The target was a resolvase/invertase-type recombinase catalytic domain-containing protein from Streptomyces sp. NBS 14/10.

Target sequence: MSLGRTYQVDRYGIYERLSRVTEASTSIERQDEACRVEVRRRNGRVVGVWTDEGVSGAKPPLERPGMRELLDHVMGMDALMVWKIDRIARSFLGFAEIVKKLDDHNVALISATEPVDMSGPTGR

Starting binder sequence: MLREFAKELIKIMKRYGEGIDEEKAEKIRKEAQDALGDEAGLSDAAIDPMIAWLALLPPEKWEEKLKEIQ

Here is the predicted structure of the unmutated complex.
Amino acid sequence: MSLGRTYQVDRYGIYERLSRVTEASTSIERQDEACRVEVRRRNGRVVGVWTDEGVSGAKPPLERPGMRELLDHVMGMDALMVWKIDRIARSFLGFAEIVKKLDDHNVALISATEPVDMSGPTGR
Amino acid sequence: MLREFAKELIKIMKRYGEGIDEEKAEKIRKEAQDALGDEAGLSDAAIDPMIAWLALLPPEKWEEKLKEIQ
Repeated sequence: MSLGRTYQVDRYGIYERLSRVTEASTSIERQDEACRVEVRRRNGRVVGVWTDEGVSGAKPPLERPGMRELLDHVMGMDALMVWKIDRIARSFLGFAEIVKKLDDHNVALISATEPVDMSGPTGR
Repeated sequence: MLREFAKELIKIMKRYGEGIDEEKAEKIRKEAQDALGDEAGLSDAAIDPMIAWLALLPPEKWEEKLKEIQ
């Protein structure tokens, strides 16, 4: 069982993904900016950024080049920061697979724009 | 085991209905962890993002996710 990692997290990886419908969605630059602002707010540092441009959230995460490379580096991070949780996957099983891999290495998953709790402050 | 955990989590969330607030989320997390969390190899910290993800969807979409897991 993991100890409370959210307040002791120092090293952040950032994952960014954009589907082929780019003009209707947040650009990679804006995802990156939002993630970096939140990492700074948490007094962390960015140790890597992995990007999948033109990749559907429905594609299995392990078939995405950026996500594959990120997973090879999870030992070097304390948390993975994403703009929104749906950047990880749109299928729940695909999402759960990624969360398990992160959890196996004590890597937290954090969203820059969505609270982990459902109704109140996250309590950081 | 992740497939079975995901199915169980969705079934548990359906019993709590719409409007998942923090109190409901805590109960859902504990039930899901007790049911299959250890077998799936998931800590409580990993389960919270899964609950958060589903709670962003209306409950009728949760049935779609359950069908996708088959």

None of these binders was made or tested, so every structure and binding effect described here is a prediction.

The first candidate combined the binder swaps R3E, L42I and E68Q, and it was far inferior to the starting design by the score. R3 had rested against target L93 and L42 against target K100, while E68 only grazed target S91. The model could no longer place the binder reliably. A charge reversal, a newly branched loop residue and a lost charge came together, so none could be blamed individually.

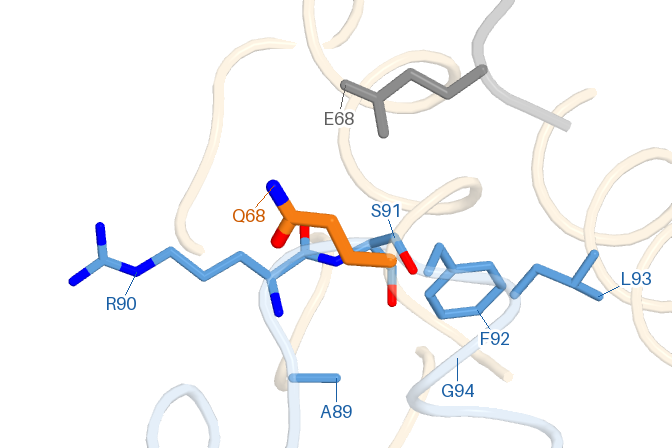
E68Q, overlaid on the earlier pose near target R90, S91 and F92, with the old side chain gray, the new one orange and the target's residues blue. Each close-up shows one of several predicted models, with close polar atoms joined by dashes; only those that persist from model to model count as bonds in the text.

With A46K, computed binding went down sharply. The small alanine in binder helix 3 had sat against target D103, and the lysine version had no dependable pose. A lysine beside an aspartate might seem to promise a salt bridge, but this spot probably had too little room for a long side chain.

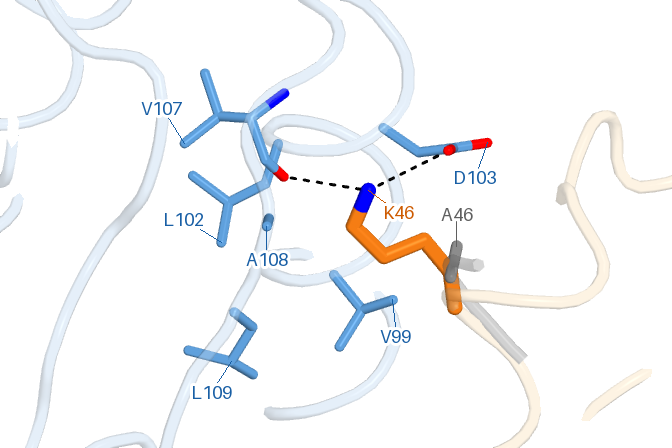
A46K with target V99, L102, D103 and L109.

I51S, also in helix 3, made the binder much less likely to bind, by the model. The isoleucine had only brushed target M118, yet no convincing complex formed with serine. So light a contact hardly explained the loss; the hydrophobic side chain may have been supporting the binder's own fold.

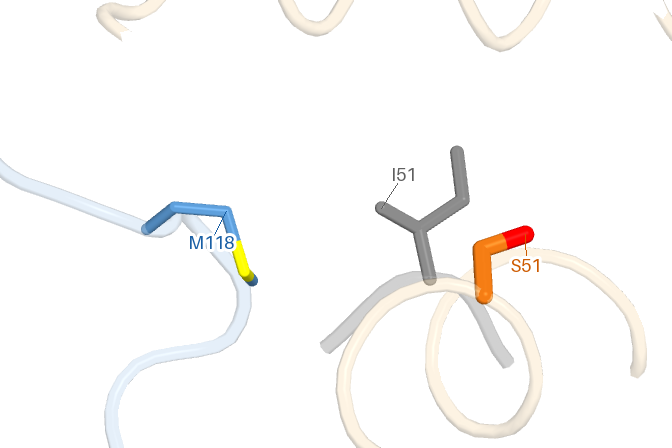
I51S, overlaid on the earlier pose beside target M118.

Together, I10V, I20R and E68T were predicted to be very harmful. The original residues had lain at the fringe of the interface, with I10 near target F92, I20 near target M118 and E68 near target S91. The binder's placement became uncertain, and those faint contacts did not reveal which swap was responsible.

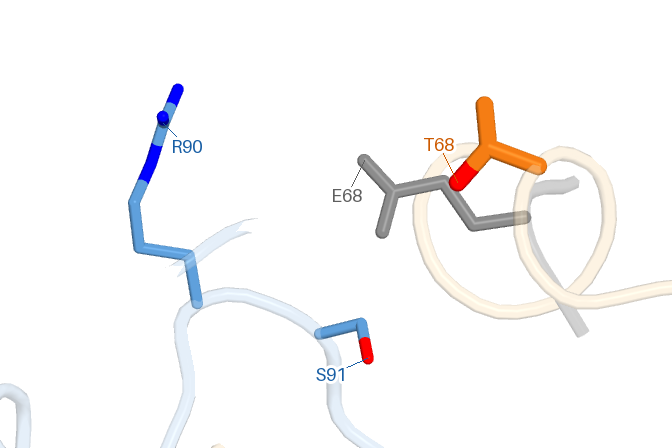
E68T with target R90 and S91.

E68D alone was far inferior by the score. It kept the negative charge in binder helix 4 and shortened the side chain by one carbon, but the model found no reliable pose. The glancing contact of E68 with target S91 offered little explanation. Aspartate is less comfortable in a helix than glutamate, which may have contributed.

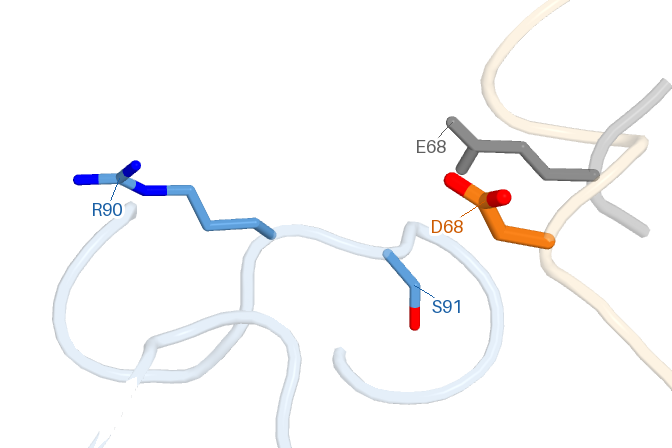
E68D, overlaid on the earlier pose near target R90 and S91.

With K65Q, computed binding went up, and this candidate replaced the starting design as the baseline. The lysine in helix 4 had hydrogen-bonded to the backbone of target R90, whereas the glutamine lay against target F92. A shorter, neutral side chain plausibly suited a site between an arginine and an aromatic ring. Contacts shifted elsewhere too: binder P49 reached target V99, while binder L9, M50 and L56 lost their packing against target F92, V99 and E114, respectively.

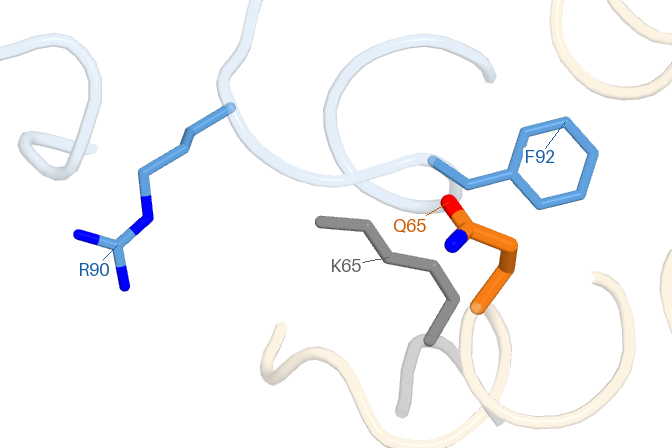
K65Q with target R90 and F92.

On this new baseline, L2N was predicted to be strongly harmful. The leucine at the start of helix 1 had packed against target A96 and E97, but asparagine merely skimmed those residues and target L93. Binder A52 also lost its contact with target M118. The shorter, polar side chain apparently could not cover the target helix as leucine had.

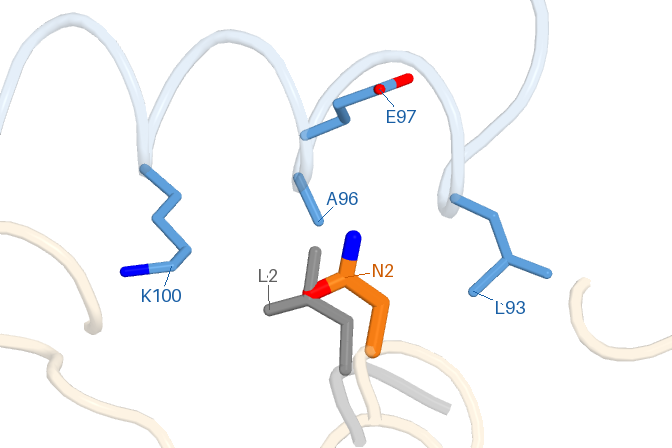
L2N with target L93, A96, E97 and K100.

A6V was inferior to the baseline by the score. Alanine and valine both sat against target F92 from helix 1, so the extra bulk brought no new partner. Valine branches close to the backbone and may have crowded the ring or strained the helix, though the contacts did not show this.

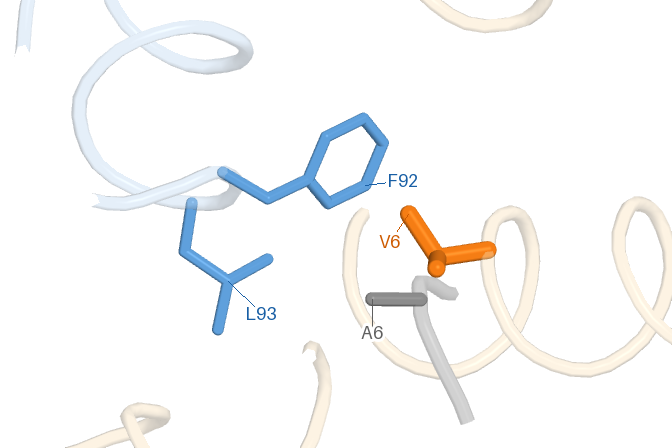
A6V with target F92 and L93.

L9E left the binder far less likely to bind, by the model. In the baseline, this helix 1 leucine made only marginal contact with target F92, and with glutamate there was no trustworthy pose. A charge was probably costly among the hydrophobic side chains here, whether at the interface or within the binder.

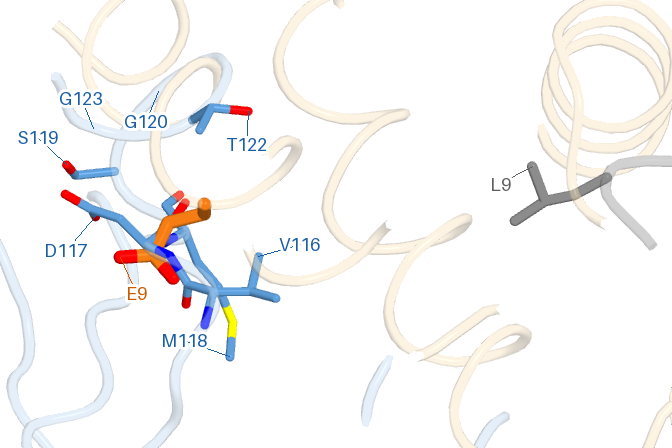
L9E, overlaid on the earlier pose with target V116, M118 and S119.

The next candidate carried E22T, L42N and S43K, and computed binding dropped steeply. E22 had only grazed target P121, but the other positions lay in the loop before helix 3, where L42 leaned on target K100 and S43 formed backbone and side-chain hydrogen bonds with target D103. No clear binding mode remained. Disruption of that loop was a reasonable suspect, although the swaps were not separated.

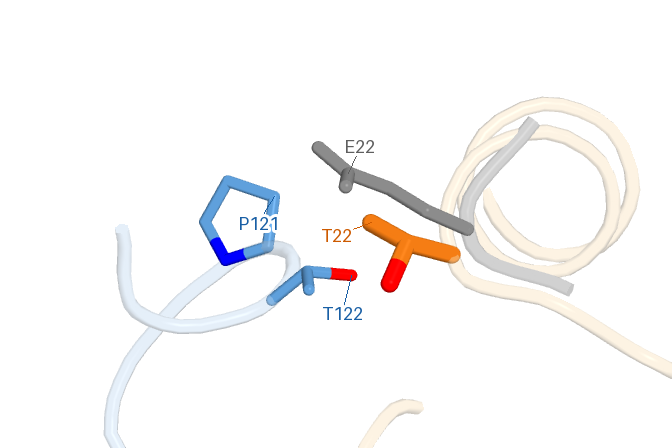
E22T, overlaid on the earlier pose near target P121 and T122.

L2F was far inferior by the score. Where leucine had covered target A96 and E97, phenylalanine lay against E97 and K100, and binder A52 again lost target M118. With both a smaller polar residue and a larger aromatic one giving up close packing on A96, the position seemed to need the shape of leucine as well as its hydrophobicity.

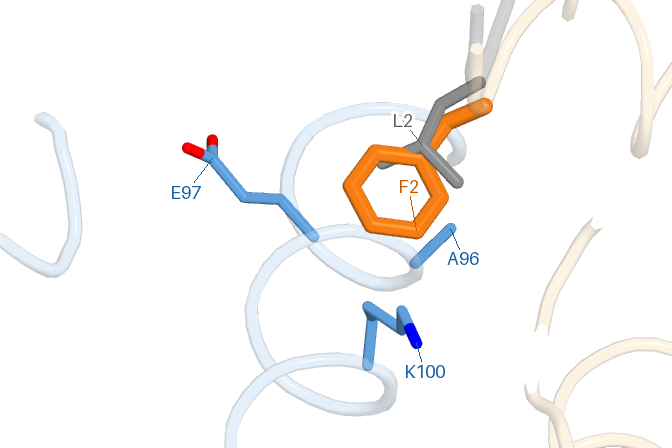
L2F with target A96, E97 and K100.

The combination of L36G, M50Q and W53R was predicted to be very harmful. In helix 3, M50 had covered target F92 and A96, and W53 had nestled among target I85, F95 and the stretch from A89 to F92. L36, in helix 2, had no consistent partner on the target. The model could not settle on a complex. Polar replacements at the hydrophobic center and a helix-weakening glycine were all plausible causes.

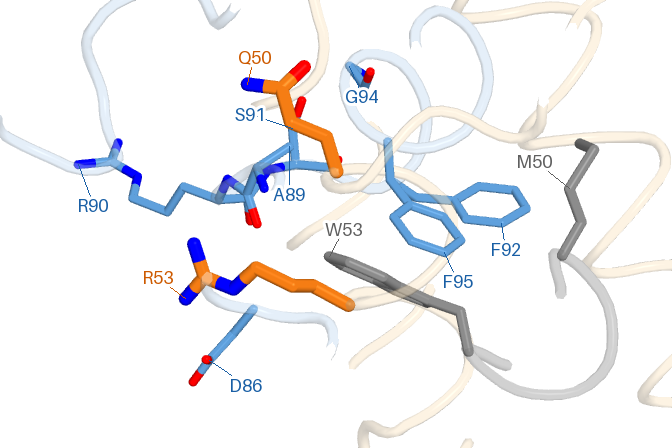
W53R and M50Q, overlaid on the earlier pose with target A89, R90, S91, F92 and F95.

With S43H, computed binding went down. Histidine kept the serine's hydrogen bonds to target D103 and added packing against it, but binder L56 lost its contact with target I85. The larger residue may have nudged helix 3 out of its best position, since the local contacts alone gave no reason for the decline.

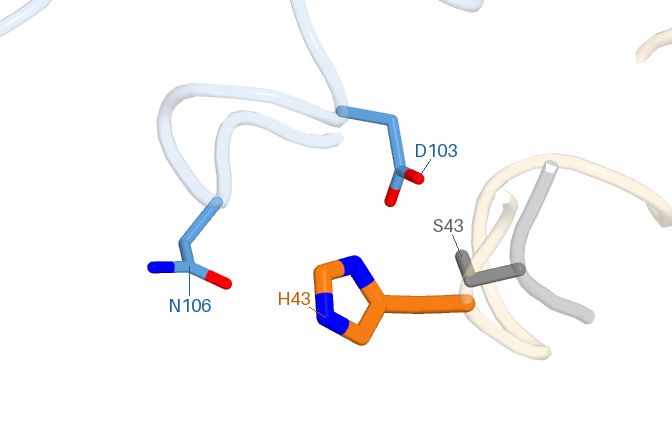
S43H with target D103 and N106.

W53R by itself made the binder much less likely to bind, by the model. Arginine still reached target I85, F92 and F95, and it hydrogen-bonded to the backbone of target A89 and R90. However, the tryptophan's packing along A89 to S91 disappeared, as did the contacts of binder A52 with target M118 and binder L56 with target I85. The hydrogen bonds apparently could not make up for replacing an aromatic ring with a charge in a largely hydrophobic pocket.

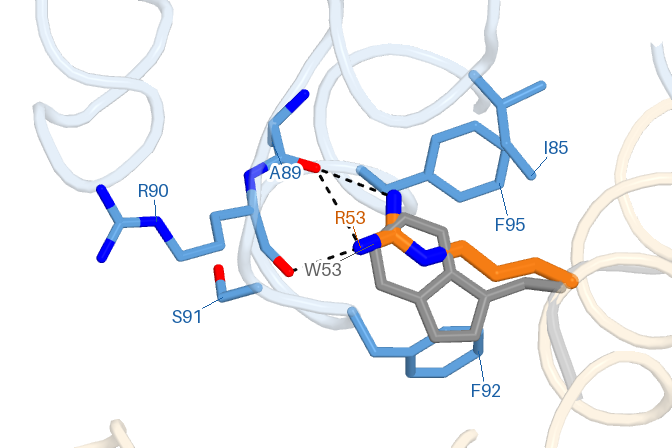
W53R with target I85, A89, R90, S91, F92 and F95.

E68N was predicted to be harmful. In the baseline, E68 packed against target S91, while asparagine made no lasting contact with the target. Taken with the earlier aspartate swap, this suggested that the length of glutamate mattered, either for reaching the target or for keeping helix 4 stable.

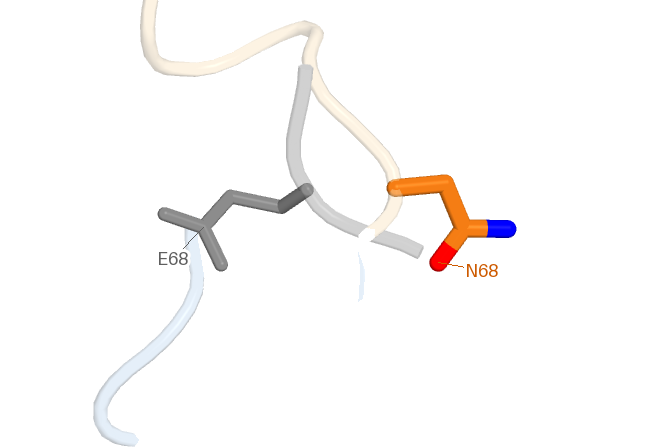
E68N, with the old binder overlaid on the new pose and no target residue close enough to draw.

A candidate with A35M, P49M and W53F was far superior by the score and became the baseline. Position 35, in helix 2, had no stable target contact before or after. P49 had touched target F95, V99 and M118, whereas methionine kept F95 and reached the target's strand residue L109 and loop residue V116. F53 retained the tryptophan's partners except target A89. In addition, binder I10 now packed against target F92, and binder Q65 gained contact with target S91 and a hydrogen bond to the F92 backbone. A flexible hydrophobic side chain beside a more compact ring may have seated helix 3 better, but no individual swap could be given the credit.

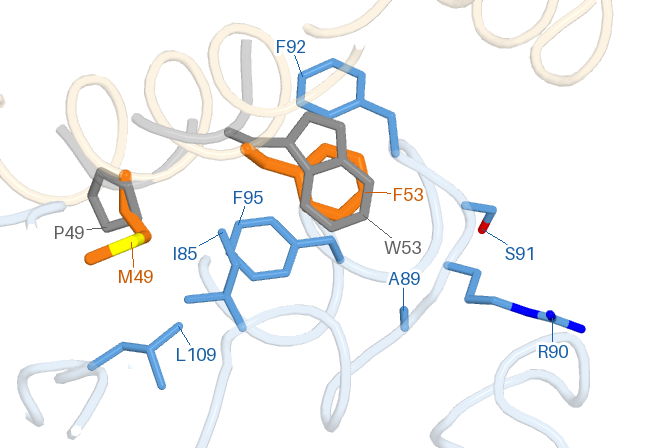
W53F and P49M with target I85, S91, F92, F95 and L109.

That candidate was the best design overall. It carried A35M, P49M, W53F and K65Q, had a confidently modelled interface, and was far superior to the start by the score.

Final binder sequence: MLREFAKELIKIMKRYGEGIDEEKAEKIRKEAQDMLGDEAGLSDAAIDMMIAFLALLPPEKWEEQLKEIQ

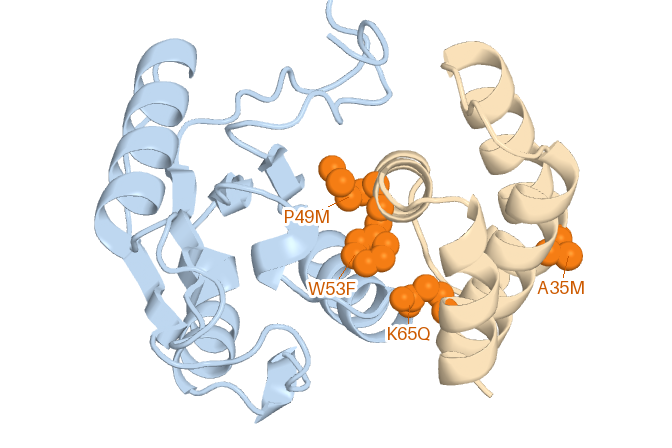
The whole final complex, with the target pale blue, the binder pale orange and the side chains that differ from the start as orange spheres.

For this target, the predictions favored a hydrophobic face built around its F92 and F95. Binder helix 3 supplied most of it, with an uncharged aromatic ring at position 53, methionines at 49 and 50, and L54 against target F92. Binder A52 and L56 extended the face to target V116 and I85. Helix 1 did best with leucine at position 2 over target A96, a small alanine at 6 and I10 beside target F92, while helix 4 did better with neutral glutamine than with lysine at 65.

At the polar edge, the preferred design kept the small binder residues S43 and A46 against target D103. Binder L42 lay along target K100, which also hydrogen-bonded to the backbone of binder A40 and G41. The predictions argued against larger side chains at binder positions 2, 6, 43 and 46, polar or charged replacements at 2, 9, 51 and 53, and shortening E68. Even residues with little target contact could be costly to replace, and new hydrogen bonds did not make up for lost hydrophobic packing at position 53.